The target is an acyl-CoA N-acyltransferase from Eubacteriales.

Target sequence: MGVELKKITHKDIDDFKLIQKWNNDNSIKYLLRPNFKEGEIEDIILEELIEGTRINEYKHTYMIVENDKKVGFVTINTNFKMLFNESDDTAWISICVGDNKCRGKGIGLKVMKLLEDKVMKLGKNKIELGVFEYNTKAINFYKKNGYKAIGKSENFVYYNGNWYSDIRMEKQINL

Starting minibinder sequence: MEERLRELVEKVIESFESDEVSVVDYDVEVLPDGSVEVSLLLYDAETDTYREKAGVVPASKLNNFALWVFYSFLNGRP

Structure prediction before any mutation:
């Protein structure tokens, strides 16, 4: 048994309930969702999550499955137009390991390899992502996996009484 | 300014599409306080209905206008 990425669609309601749970989990929600106001981010409702997938065929969502347990999700967006380095060959990604028992156990490296393989199969050879400045664990994780910072959007998100940057990172993944 | 904002909304719309739901019209209006009202008219082919999604981008967020529009009410942000 190991780690796999299982593709889902907007019709996989029970999977979106897990995604909703993680997006509303106080321990990780500010790592996943930008807060654009001085205040608490509102809980996201299930219908918003499902609709966001149904209206965007370029957003590919996969559940992270470890030993038959769904422990997180990843997204790959193949047509994100707000890239720092515009290119038709670039995918935008996000990774969430929602199960706190799995965080820090090395699952992220396996997930990254699988994700990059999915990106290549989708016809892309470069990855761009954003990570909030206060999410230092994720920044270090991406650096360890060969990503480099290419810029930032200053004063982008509100967290714990302060405004922080969104750090843009990229990696060339073609062979 | 309004012409530039319309170009950015078109770029956001270009970032997504599906067989089931399409954006058939949009509007952008700069309000007196400098905020921007954005509306999209969506057609849902599954139900053969139209619906509007609308919101206001605060003047203080116009430096991130396209991202705000994308994240806040078009993508359902996962």
């Amino acid at each position: 048994m190991g780690v796999e990425l299982k593709k889902i669609t907007h019709k996989d309601i029970d999977d979106f309930k897990l995604i909703q749970k993680w997006n509303n989990d106080n321990s990780i929600k500010y790592l996943l969702r930008p807060n654009f106001k001085e205040g608490e981010i509102e809980d996201i409702i299930l219908e918003e999550l499902i609709e966001g997938t149904r209206i965007n065929e370029y957003k590919h969502t996969y559940m992270i499955v470890e030993n038959d347990k769904k422990v997180g999700f990843v997204t790959i967006n193949t047509n994100f137009k707000m890239l720092f380095n515009e290119s038709d060959d670039t995918a935008w990604i996000s990774i969430c390991v929602g199960d706190n028992k799995c965080r820090g156990k090395g699952i992220g490296l396996k997930v990254m390899k699988l994700l990059e393989d999915k990106v290549m199969k989708l016809g892309k050879n470069k990855i761009e992502l954003g990570v909030f400045e206060y999410n230092t664990k994720a920044i270090n994780f991406y650096k360890k996996n060969g990503y480099k910072a290419i810029g930032k959007s200053e004063n982008f998100v509100y967290y714990n009484g302060n405004w922080y940057s969104d750090i843009r990172m990229e990696k060339q993944i073609n062979l | 300014m309004e012409e530039r904002l319309r170009e950015l909304v078109e770029k956001v719309i270009e970032s997504f599409e599906s067989d089931e739901v399409s954006v058939v019209d949009y509007d952008v209006e700069v309000l007196p306080d400098g905020s921007v009202e954005v509306s999209l008219l969506l057609y849902d082919a599954e139900t053969d209905t139209y619906r509007e999604k609308a919101g206001v981008v605060p003047a203080s967020k116009l430096n991130n206008f396209a991202l705000w529009v994308f994240y806040s009410f078009l993508n359902g942000r996962p």

All structures and outcomes here come from computation, and none has been measured in an experiment.

What happens when the starting binder, our first reference, receives E20Q, E46R and S72K? Its Glu20 and Glu46 form salt bridges with target Arg54, while Ser72 grazes target Phe36.

Prediction: The mutant is expected to reduce affinity, so the reference stays. The salt bridges disappear, and Arg46 hydrogen-bonds to the backbone of target Arg54 but sits near its positive charge. Poorer charge pairing is a likely cause, though no replacement is tested alone.

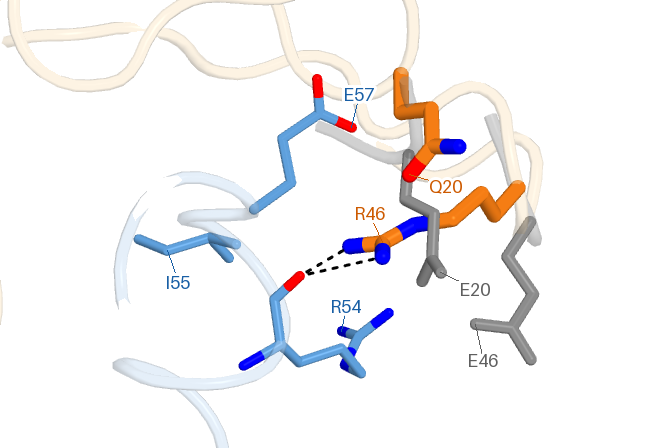
E46R and E20Q near target Arg54, Ile55 and Glu57, with the old binder overlaid on the new pose (old side chains gray, new ones orange, target residues blue). Dashes in these pictures mark polar contacts in a single prediction; a bond that most other predictions lack is treated as absent in the text.

What does an added hydroxyl do in F16Y? The binder's Phe16 rests against target Ile55 and Asn56.

Prediction: A large predicted loss follows. No reliable bound structure emerges to explain it, but the site may lack room or a partner for the hydroxyl.

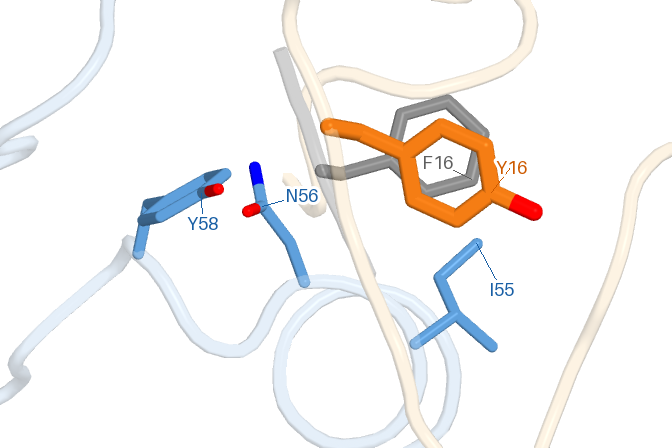
F16Y beside target Ile55, Asn56 and Tyr58.

How do S15I, E20Q and L67F fare together? Ser15 hydrogen-bonds to the backbone of target Lys81, Glu20 pairs with target Arg54, and Leu67 nestles among target Phe80, Met82 and Phe156.

Prediction: Affinity is expected to fall sharply. The binder cannot be placed with confidence, so lost polar contacts and crowding by larger side chains both remain possible causes.

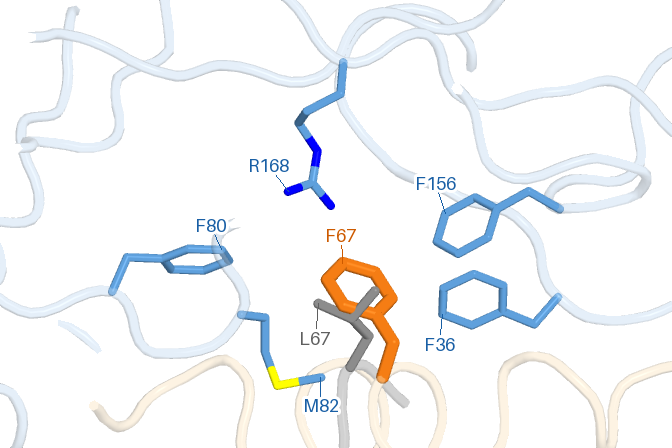
L67F among target Phe80, Met82 and Phe156.

What about L67M with R77S? Leu67 occupies that same hydrophobic patch, while Arg77 only brushes target residues including Leu32 and Phe132.

Prediction: This is a predicted gain, and the mutant becomes the reference. Met67 keeps leucine's partners and also reaches target Trp92, while Ser77 hydrogen-bonds to target Asn23 and, through its backbone, to target Lys59. Flexible methionine may fit the patch better, but either replacement could be responsible.

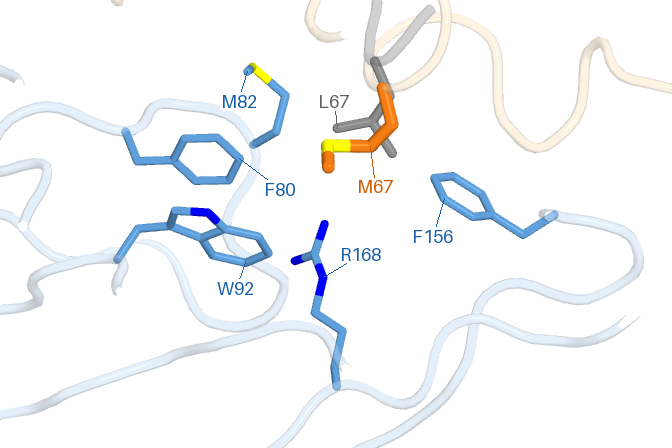
L67M among target Phe80, Met82, Trp92 and Phe156.

What comes of K11E, S15Q and Y71R? Lys11 forms a salt bridge with target Glu86, Ser15 bonds to target Lys81, and Tyr71 lies against target Pro34, Phe36 and Phe156.

Prediction: The combination is expected to reduce affinity greatly, and it yields no dependable pose. Reversing a paired charge and putting arginine on a nonpolar surface are both plausible causes.

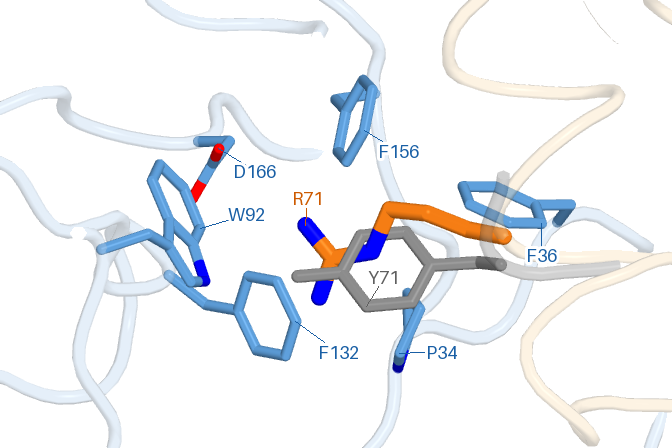
Y71R near target Pro34, Phe36, Trp92 and Phe156.

How does Y71I do alone? It exchanges the binder's ring, which touches target Pro34, Phe36 and Phe156, for a smaller, branched side chain.

Prediction: The result is a predicted loss. Ile71 still meets target Pro34 and Phe36 but misses Phe156, suggesting that the position needs tyrosine's reach or flat shape as well as hydrophobicity.

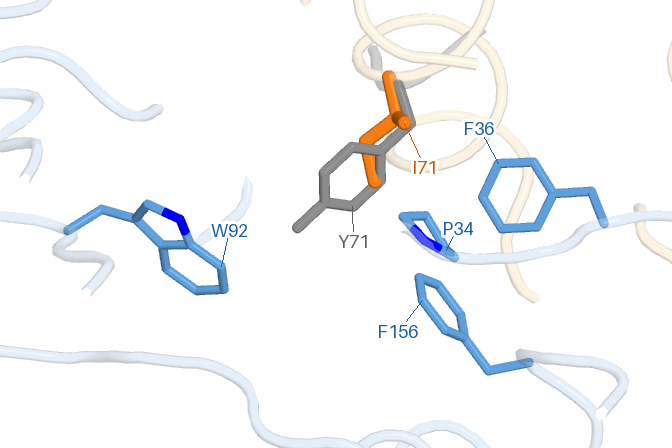
Y71I near target Pro34, Phe36 and Phe156.

What does a charge do in M67E? The binder's Met67 sits among target Phe80, Met82, Trp92 and Phe156.

Prediction: It is expected to reduce affinity. Glu67 gains a salt bridge with target Arg168 but leaves target Phe80 and Trp92. The ion pair probably cannot repay the lost packing and the cost of stripping water from a carboxylate.

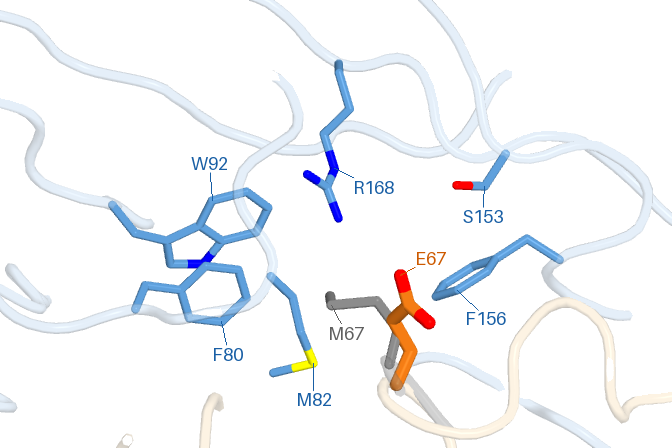
M67E with target Phe80, Met82, Phe156 and Arg168.

What follows from S15E, N75S and S77R? Ser15 bonds to target Lys81, the backbones of Asn75 and Ser77 bond to target Lys59, and Ser77 also bonds to target Asn23.

Prediction: The predicted loss is large. With no trustworthy structure, the cause is unclear, although Arg77 was compatible with a bound pose in the starting design.

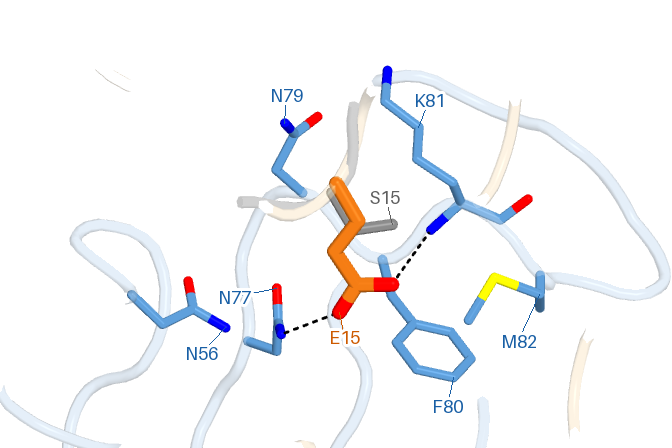
S15E near target Asn79, Phe80, Lys81 and Met82.

What is the effect of removing a charge with K61Q? The binder's Lys61 leans on target Trp163 and hydrogen-bonds to the backbone of target Asn155.

Prediction: The replacement is expected to enhance affinity and joins the reference. Gln61 makes the same contacts as lysine, so they do not explain the gain.

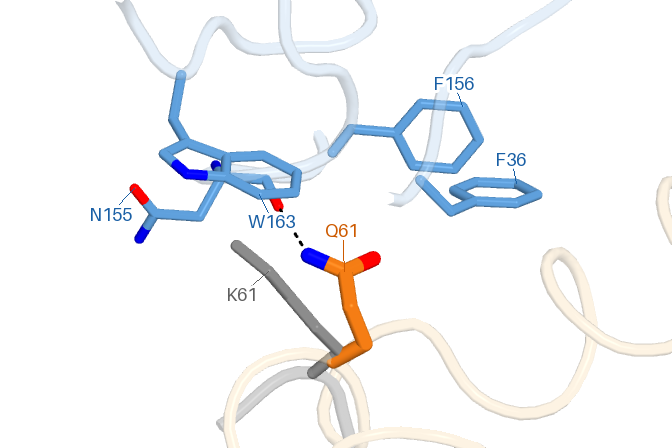
K61Q beside target Asn155 and Trp163.

How about K53R with N75K? Lys53 forms a salt bridge with target Glu51, and Asn75 hydrogen-bonds to target Lys59.

Prediction: Computed affinity is about the same, and the reference stands. Arg53 loses the salt bridge, while Lys75 trades target Lys59 for contact with target Glu48. Gains and losses may cancel.

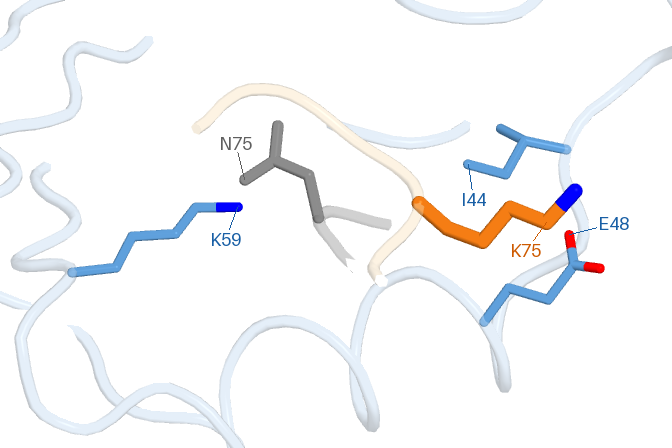
N75K near target Ile44, Glu48 and Lys59.

What does S15Q do by itself? Ser15, in the binder's first helix, hydrogen-bonds to the backbone of target Lys81.

Prediction: Little change is expected, so serine stays. Gln15 keeps that bond and spreads over target Phe80, Lys81 and Met82 without evident benefit. This points toward K11E, Y71R or their combination with S15Q as the source of that earlier large loss.

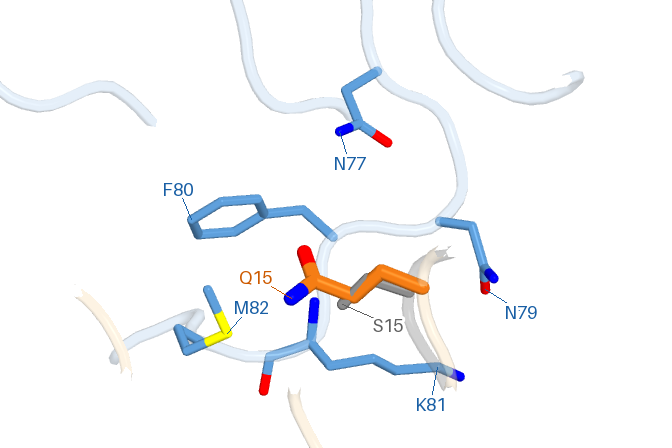
S15Q beside target Asn79, Phe80, Lys81 and Met82.

Where do S18Y, F70I and S72L lead? Ser18 bonds to the backbone of target Arg54 and touches target Ile55, Phe70 meets target Phe80 and Met82, and Ser72 skims target Phe36.

Prediction: They bring a large predicted loss. Tyr18 makes new hydrogen bonds and Ile70 keeps its partners, but the backbone bond between binder Glu17 and target Glu57 disappears. The bulky tyrosine may displace its loop, though its effect is not isolated.

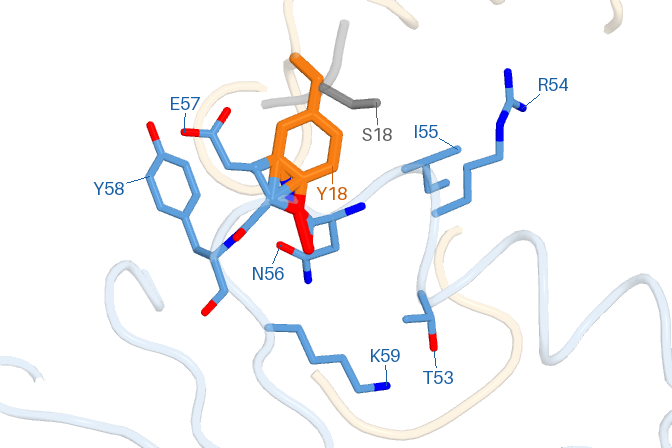
S18Y along target Arg54, Ile55, Asn56, Glu57 and Tyr58.

What happens with E14D and Y71K? Glu14 contacts target Asn79 and Lys81, while Tyr71 covers target Pro34, Phe36 and Phe156.

Prediction: The pair is expected to reduce affinity. Asp14 preserves its contacts, whereas Lys71, like isoleucine before it, misses target Phe156. Removal of the ring is the likelier cause.

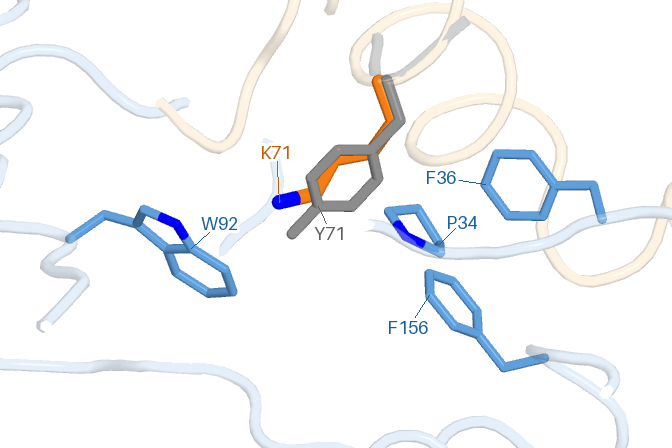
Y71K near target Pro34, Phe36 and Phe156.

How does the binder's last residue respond to P78H? Pro78 rests on target Leu32.

Prediction: Modelled affinity is essentially unchanged, and the reference keeps proline. His78 retains that contact and adds a backbone hydrogen bond to target Ser94, perhaps offset by binder Ser77 losing its bond to target Lys59.

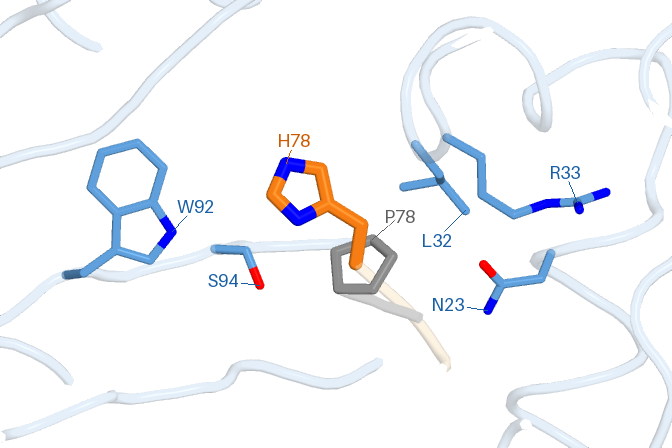
P78H near target Leu32, Trp92 and Ser94.

What if E17R, N75K and P78H come together? Glu17 touches target Tyr58 and shares a backbone bond with target Glu57, whose negative charge lies near its own. Asn75 bonds to target Lys59, and Pro78 touches target Leu32.

Prediction: A predicted gain makes this mutant the reference. Arg17 keeps the backbone bond without the repulsion, and Lys75 lies against target Ile44 and Glu48. His78 now settles among target Trp92, Gly130, Val131, Phe132 and Asp166, hydrogen-bonding to Asp166 and the backbones of Leu32 and Gly130. Earlier mutants carrying N75K or P78H were neutral, so the benefit may come from E17R or from cooperation among the replacements.

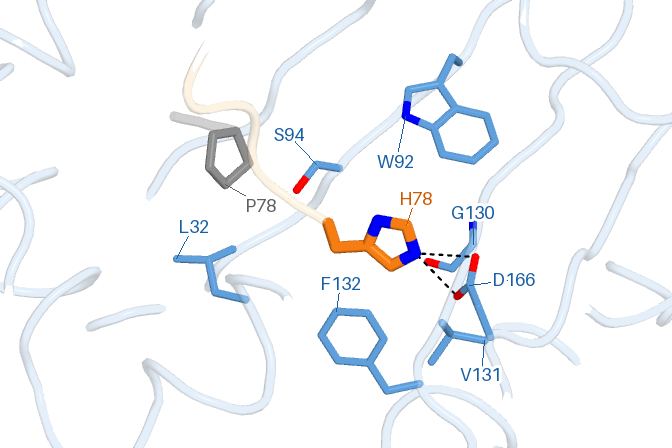
P78H with target Leu32, Trp92, Gly130, Phe132 and Asp166, the old binder overlaid on the new pose.

What does H78E do? The binder's His78 occupies the site around target Trp92, Phe132 and Asp166.

Prediction: Glutamate is expected to reduce affinity, so histidine stays. Glu78 makes only glancing contacts, and binder Tyr71 loses a hydrogen bond to target Trp92. A carboxylate probably suits this site poorly, since it lacks a ring and would repel target Asp166.

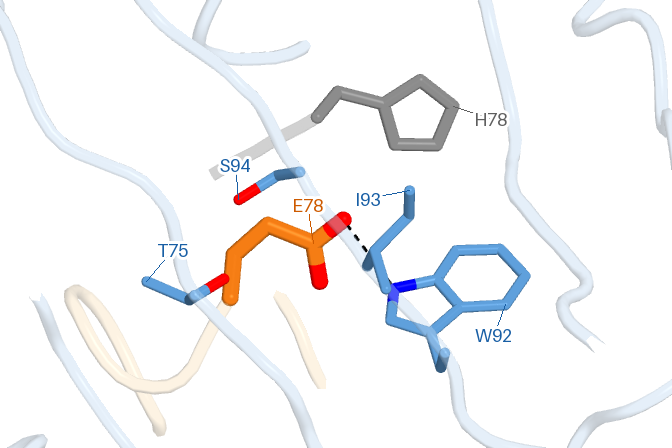
H78E near target Thr75, Trp92 and Ser94, the old binder overlaid on the new pose.

The best design carries E17R, K61Q, L67M, N75K, R77S and P78H. It shows a large predicted gain over the start, with a confidently modelled interface.

Final sequence: MEERLRELVEKVIESFRSDEVSVVDYDVEVLPDGSVEVSLLLYDAETDTYREKAGVVPASQLNNFAMWVFYSFLKGSH

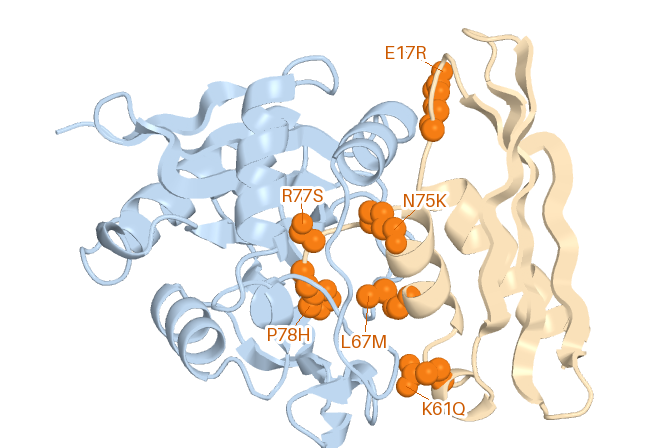
The final complex, with the target pale blue, the binder pale orange and the side chains that differ from the start as orange spheres.

Against this target, the predictions favor a hydrophobic face on the binder's second helix. Flexible Met67 and aromatic Phe70 cover target Phe80 and Met82, while Trp68 and Tyr71 meet target Phe36. The binder's Phe16 rests on target Ile55 and Asn56, beside a backbone bond from binder position 17 to target Glu57.

Around these contacts, the predictions favor complementary charges: binder Glu20, Asp44 and Glu46 for target Arg54, and binder Lys11 for target Glu86. They prefer glutamine to lysine at binder position 61. Ser77 is supported only alongside Met67, and Arg17, Lys75 and His78 improve the design as a group.

The models argue against tyrosine at binder position 16, glutamate at 67 or 78, and removing the ring at 71. Extra contacts alone do not ensure a predicted gain, especially when existing packing or backbone bonds are given up for them.